# Mutating a minibinder against a Hallella absiana TonB-dependent receptor

The target was a TonB-dependent receptor from Hallella absiana, a member of a family of bacterial outer-membrane transporters. The sequence used may represent just one domain.

Target sequence: MSTTSVTNLSANVSLLYKDTNHGWNGQLAASYTGTRLVLVSPYLDSDEWERHFFTLDLSGEKRFKNGLAIFLKANNLLNAKRERYLKTTNEFNSGIPGQPSDRTLVGNYRYGRTFLVGVRVSL

The site consisted mostly of β-strands, and the starting design was an 81-residue minibinder.

Starting binder sequence: QSHHRKRKILYFFPLLSIDGPISEEEARQMYRDKLESPEEKRLFDEYMADPNSPEYRSFMEALRRANEGEPGFSLLFFEVN

A model of the two together, with the target as the first chain:
């Protein structure tokens, strides 16, 4: 069976804030993506996996009575690190201190933190 | 009577990306998520599908600047019912 992306668990939680009288609206969103298979290899023990990661996003706005709104959106505030590894099986697992027995780290990457600020005007 | 109810909406969007680039798709989603109405979202999608539209060009220049570590600025104009 070949799979290109298999997530063992994912979860999303959001906190919402709204103050209609003063025109505030905000959201803080946390997202968890569990360890997943990201590359299938025809070679033994060469499949690539991505370690679980956690992201935090923020969105907000202030709406004024005259049709003006100011808003912010910010993604990936924690600058999540994406780690990729092989599930290398070592049948002689020696227990060498500080060496993982069940994986081989092949890379880590950070995707950017992005910010959008904005103004909306209704004419 | 739709002409009597048309509204003109202007968005000004500073965009910044730190510690890495933002993809065109991710940036489009950030902009789209801040548009107020379904009609604005639909018009935005039409603008992004037309490489000759001023809105598309404004968006792509802002994206280019953001990916070079500079603030990118977009102006988007909508007429909605």

The binder's first strand ran alongside target residues R113 to L123, pairing with them through backbone hydrogen bonds. Its first helix lay across the neighboring target surface around F71, K73 and N75. All structures and binding outcomes here were predicted by computation, and none came from an assay. Each mutation was made in the binder and compared with the running best, initially the starting design.

## Trial 1: I9V

Calculations indicated that I9V disfavored complex formation. In the binder's first strand, I9 had rested against target R120 and S122. Valine, one carbon smaller, reached only R120. Both side chains are β-branched and suit a strand, so the lost reach was the likely cost.

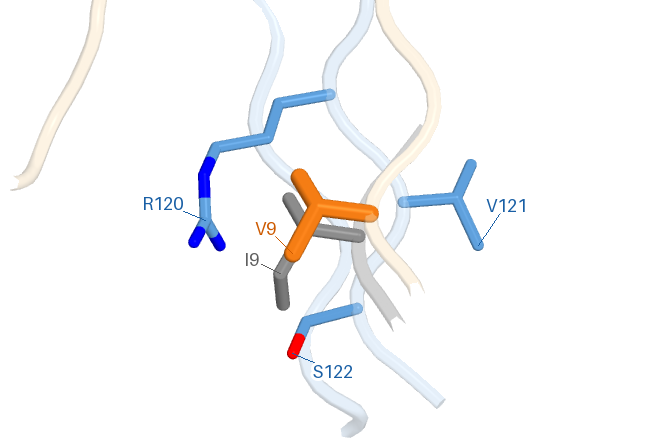
I9V beside target R120, V121 and S122, with the old side chain gray, the new one orange and target residues blue. Only one of the repeated predictions is pictured each time, with dashes for its possible hydrogen bonds; a bond that most other predictions lack is treated as absent in the text.

## Trial 2: Y31F

The Y31F variant's predicted affinity sank below that of the running best. Y31, in the binder's first helix, touched target L116, and phenylalanine did too. The mutation removed only the hydroxyl, and the contacts did not explain why that mattered.

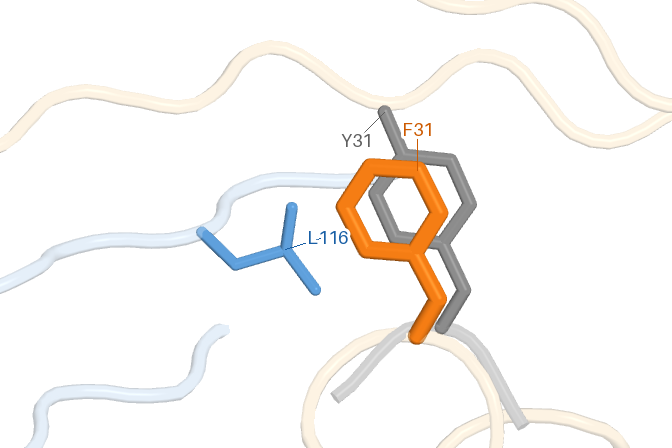
Y31F next to target L116.

## Trial 3: F13D

Adding F13D to the binder was expected to make binding much weaker. The ring of F13, on the first strand, had lain against target F71 and L116. With aspartate, the binder could not be placed reliably. A charge probably suited this greasy patch poorly, since it would have to shed water with little in return.

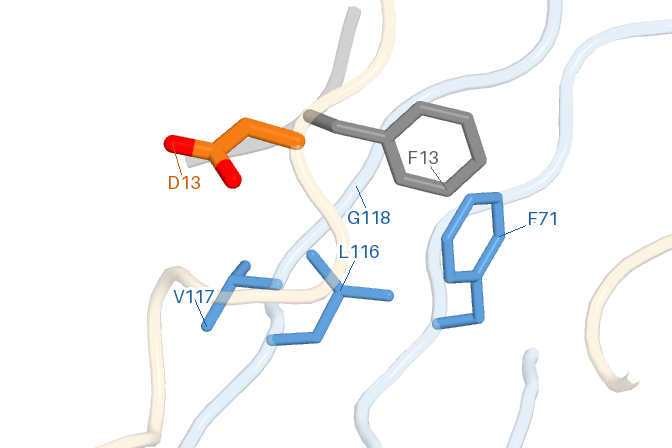
F13D overlaid on the earlier design's pose, with target F71, L116, V117 and G118.

## Trial 4: M30K

Calculations indicated that M30K strongly disfavored complex formation. From the binder's first helix, M30 had spanned target K73, N75, T114 and L116. The lysine variant had no dependable binding geometry. Lysine is similarly long and flexible, but its charge may have been unwelcome in a packed spot beside K73.

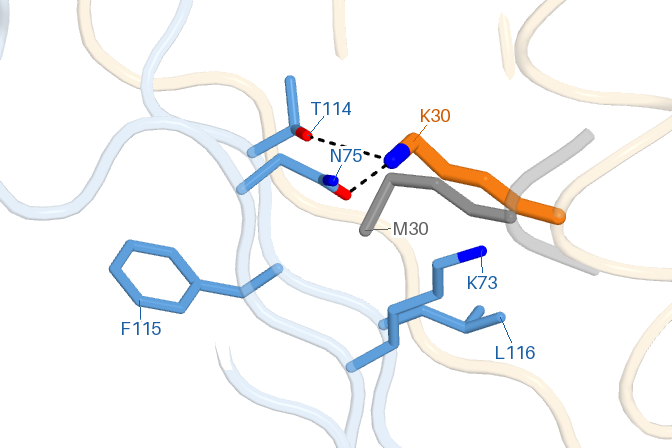
M30K among target K73, N75, T114, F115 and L116.

## Trial 5: I18W

The I18W variant's computed affinity fell far below that of the running best. Near the end of the binder's first strand, I18 had paired with the backbone of target R113 and leaned on F115. Tryptophan left the binder's position uncertain, perhaps because its large, rigid ring could not fit without disturbing the pairing.

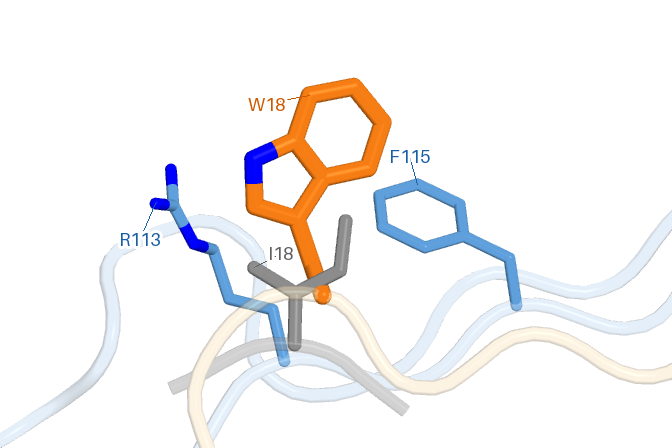
I18W beside target R113 and F115.

## Trial 6: I22V

Adding I22V was predicted to tighten binding. This binder loop residue touched target T114 both before and after the mutation. The gains appeared nearby, where binder S17 formed a hydrogen bond to T114 and binder P21 met target Y111. The smaller side chain may have let the loop settle closer while keeping its own contact. I22V was carried forward as the running best.

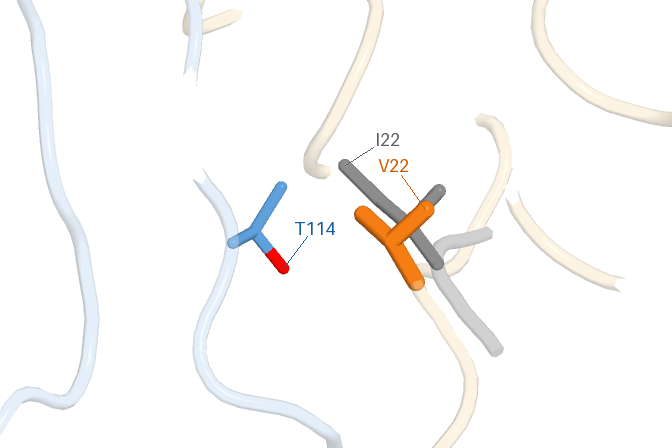
I22V next to target T114.

## Trial 7: E36D

Calculations indicated that E36D was roughly neutral toward complex formation. In a binder loop, E36 had formed salt bridges with target R63 and R120 while also resting against R120. Aspartate preserved all of this, suggesting that the flexible arginines could accommodate a shorter acid. The running best kept E36.

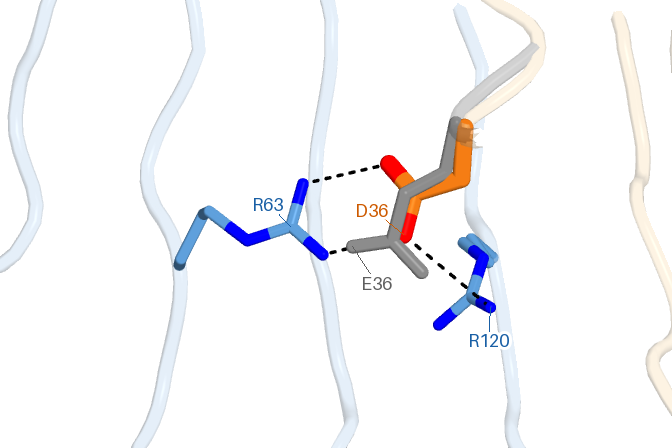
E36D with target R63 and R120.

## Trial 8: L10M

The L10M variant's modelled affinity dropped far below that of the running best. Binder L10 had joined the strand pairing through a backbone hydrogen bond with target V121, whereas the methionine variant gave no trustworthy arrangement. Methionine offers the same backbone groups, so that contact alone did not account for the loss.

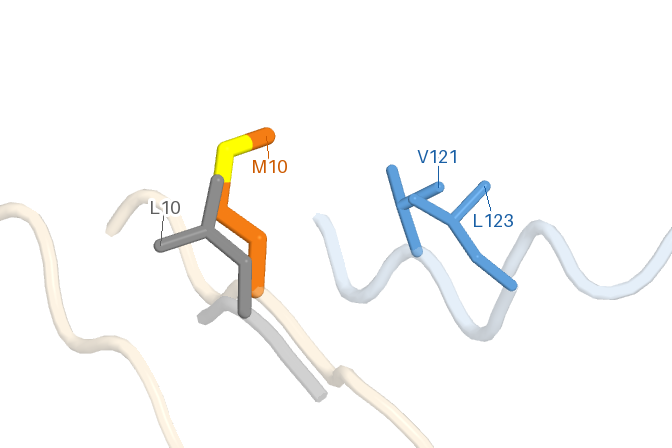
L10M near target V121 and L123.

## Trial 9: D19Y

Adding D19Y was expected to weaken binding greatly. D19, in the loop after the binder's first strand, had made a salt bridge with target R113. With tyrosine, the complex could not be modelled with confidence. Trading a compact charge partner for a bulky neutral ring plausibly loosened this end of the strand.

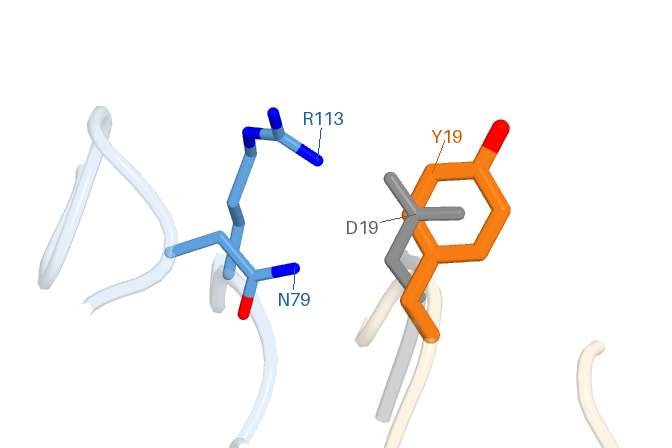
D19Y near target N79 and R113.

## Trial 10: Y11I

Calculations indicated that Y11I strongly disfavored complex formation. On the binder's first strand, Y11 had contacted target F71 and R120 and hydrogen-bonded to R120. Isoleucine instead made a backbone hydrogen bond with target V119.

The changes spread along the strand. Binder K8 and I9 lost their packing against target L123 and S122, respectively, and binder S17 lost its hydrogen bond to target T114. Meanwhile, binder D19 pressed against target N79, G112 and R113. This pattern suggested that the whole strand sat less favorably in this variant.

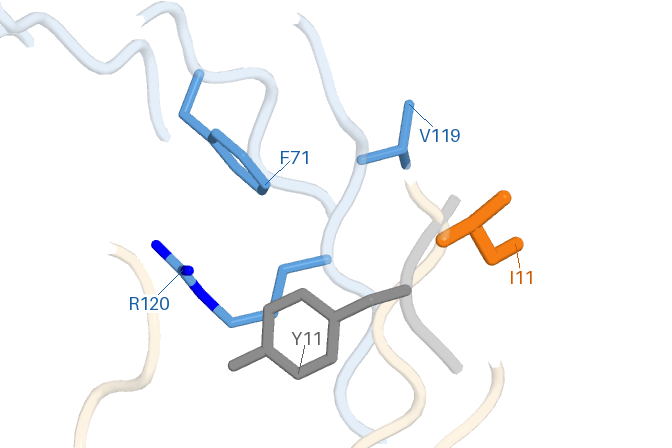
Y11I with target F71, V119 and R120.

## Trial 11: M30L

The M30L variant's predicted affinity sank far below that of the running best. Methionine had linked the binder's helix to target K73, N75, T114 and L116, but leucine yielded no reliable placement. Because leucine is uncharged, charge could not be the whole explanation at this position. Methionine's slender, unbranched shape probably mattered too.

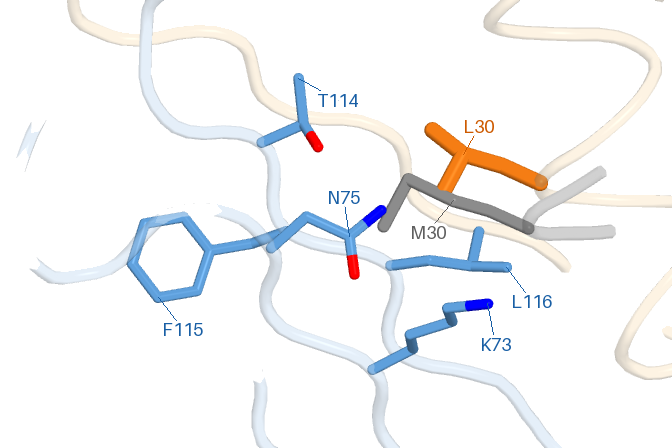
M30L among target K73, N75, T114, F115 and L116.

## Trial 12: Y11F

Adding Y11F was predicted to make binding much weaker. Phenylalanine retained the ring that had met target F71 and R120 but lacked the hydroxyl for hydrogen bonding, and the binder's docking became uncertain. Together with Y11I, this suggested that the strand's seating in this running best was easily upset by losing tyrosine.

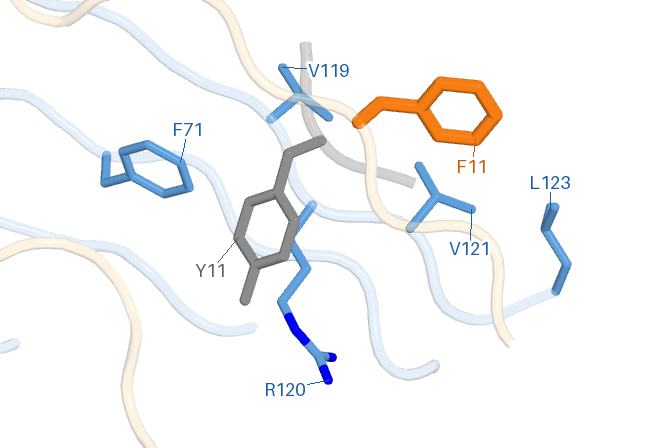
Y11F overlaid on the earlier design's pose, with target F71, V119, R120, V121 and L123.

## Trial 13: M30R

Calculations indicated that M30R strongly disfavored complex formation. Methionine's fit between target K73, N75, T114 and L116 gave way to a poorly defined complex. Arginine brought both bulk and positive charge. Taken with lysine and leucine, it pointed to a site that preferred a side chain both neutral and unbranched.

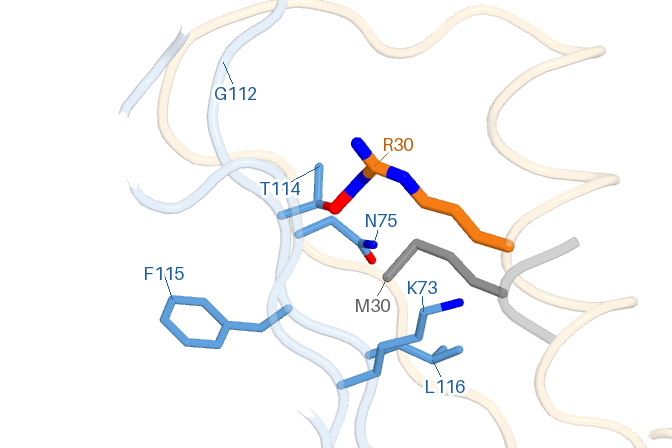
M30R among target K73, N75, G112, T114, F115 and L116.

## Trial 14: F13E

The F13E variant's computed affinity fell far below that of the running best. Glutamate replaced the binder ring covering target F71 and L116, and no convincing bound arrangement emerged. Its extra length over aspartate brought no rescue, consistent with a need for broad nonpolar contact here.

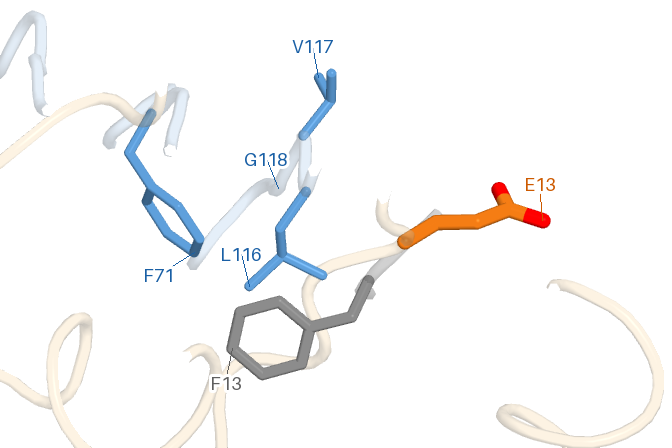
F13E overlaid on the earlier design's pose, with target F71, L116, V117 and G118.

## Trial 15: F13P

Adding F13P was expected to weaken binding sharply. The ring that had contacted target F71 and L116 was again removed, and the binder's placement was again unresolved. Although uncharged, proline was probably too small to cover the patch. It also lacks a backbone NH and may have distorted the strand.

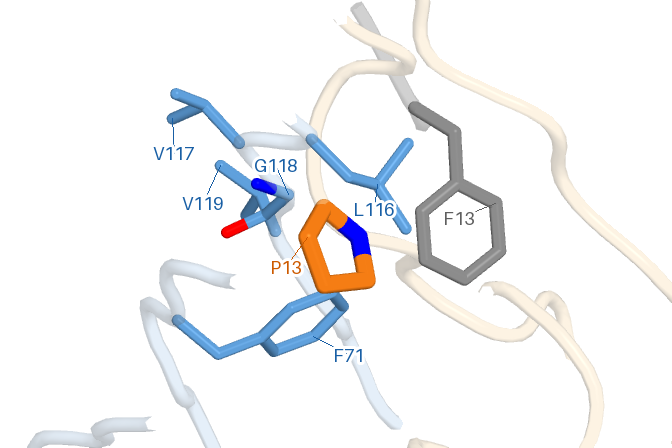
F13P overlaid on the earlier design's pose, with target F71 and L116 through V119.

## Trial 16: P14T

Calculations indicated that P14T favored complex formation. In the middle of the binder's first strand, P14 had both hydrogen-bonded to the backbone of target V117 and nestled against that residue. Threonine kept the backbone pairing but not the packing. Elsewhere, binder M30 gained contact with target F115, while binder P21 lost contact with target Y111.

Threonine suits β-strands and restores the NH that proline lacks, so a more regular strand was a plausible source of the gain. P14T joined I22V in the running best.

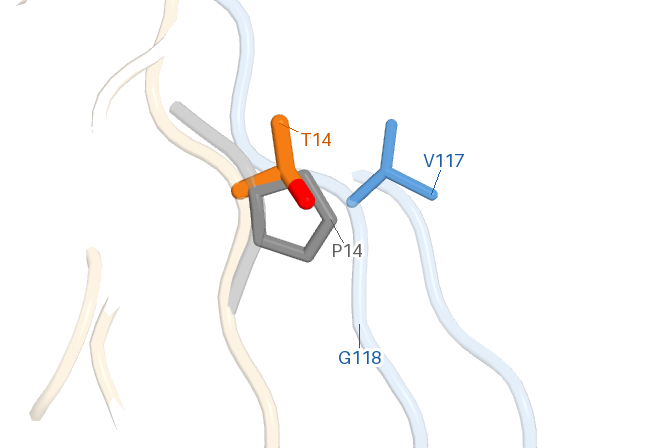
P14T beside target V117 and G118.

## Trial 17: K8L

The K8L variant's predicted affinity stayed about level with the running best. Early in the binder's first strand, lysine and leucine each paired with the backbone of target L123 and lay against it, so the charge appeared dispensable. Binder P21 regained its contact with target Y111 without a clear benefit. The running best kept K8.

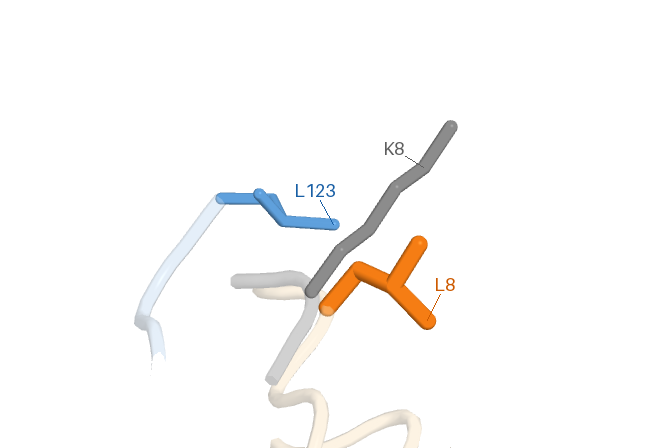
K8L next to target L123.

## Trial 18: Y11I

Adding Y11I to the running best, which now carried P14T, was predicted to leave binding about the same. Isoleucine maintained contact with target F71 and R120, although the hydrogen bond to R120 disappeared and binder I9 no longer touched target S122. Y11 was retained.

The same mutation had been very costly in trial 10, and the two backgrounds differed only by P14T. A strand free of that proline may have held its position well enough to depend less on tyrosine.

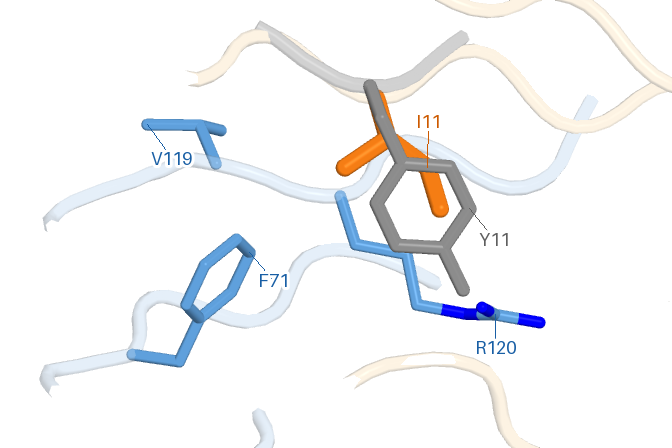
Y11I alongside target F71, V119 and R120.

## The final design

The best design overall carried I22V and P14T. It was predicted to bind far better than the starting design, and its interface was modelled with confidence.

Final binder sequence: QSHHRKRKILYFFTLLSIDGPVSEEEARQMYRDKLESPEEKRLFDEYMADPNSPEYRSFMEALRRANEGEPGFSLLFFEVN

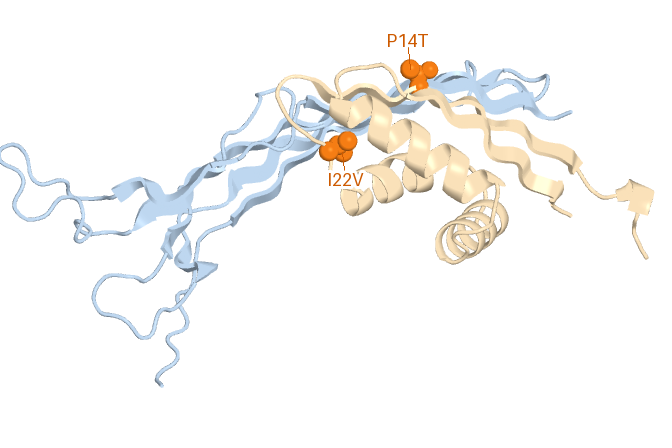
The whole final complex, with the target pale blue, the binder pale orange and the side chains changed by I22V and P14T as orange spheres.

## What this target wants from a binder

The predictions favored a binder strand paired along target R113 to L123, with backbone hydrogen bonds from binder positions 8, 10, 12, 14, 16 and 18. Threonine was preferred to proline at 14, and valine to isoleucine at loop position 22. Neither mutation added a contact of its own, so both probably helped through the way the backbone sat.

For packing, the predictions favored binder F13 over target F71 and L116, and binder M30 across target K73, N75 and T114 to L116. They also preferred isoleucine at binder positions 9 and 18, leucine at 10 and tyrosine at 31. Position 11 needed tyrosine, among the residues tried, while P14 was present, but accepted isoleucine alongside T14.

The favored design met the target's positive charges with acids: binder D19 faced R113, D33 faced K73, E36 faced R63 and R120, and E40 faced R120. Either acid served at 36, while D33 and E40 were never varied. Binder position 8 tolerated leucine as well as lysine.

The predictions argued most strongly against acids or proline at binder position 13, lysine, arginine or leucine at 30, tryptophan at 18 and tyrosine at 19. Even mild-looking mutations such as L10M, and Y11F alongside P14, carried large computed penalties, so chemical similarity alone was a poor guide to what this interface would accept.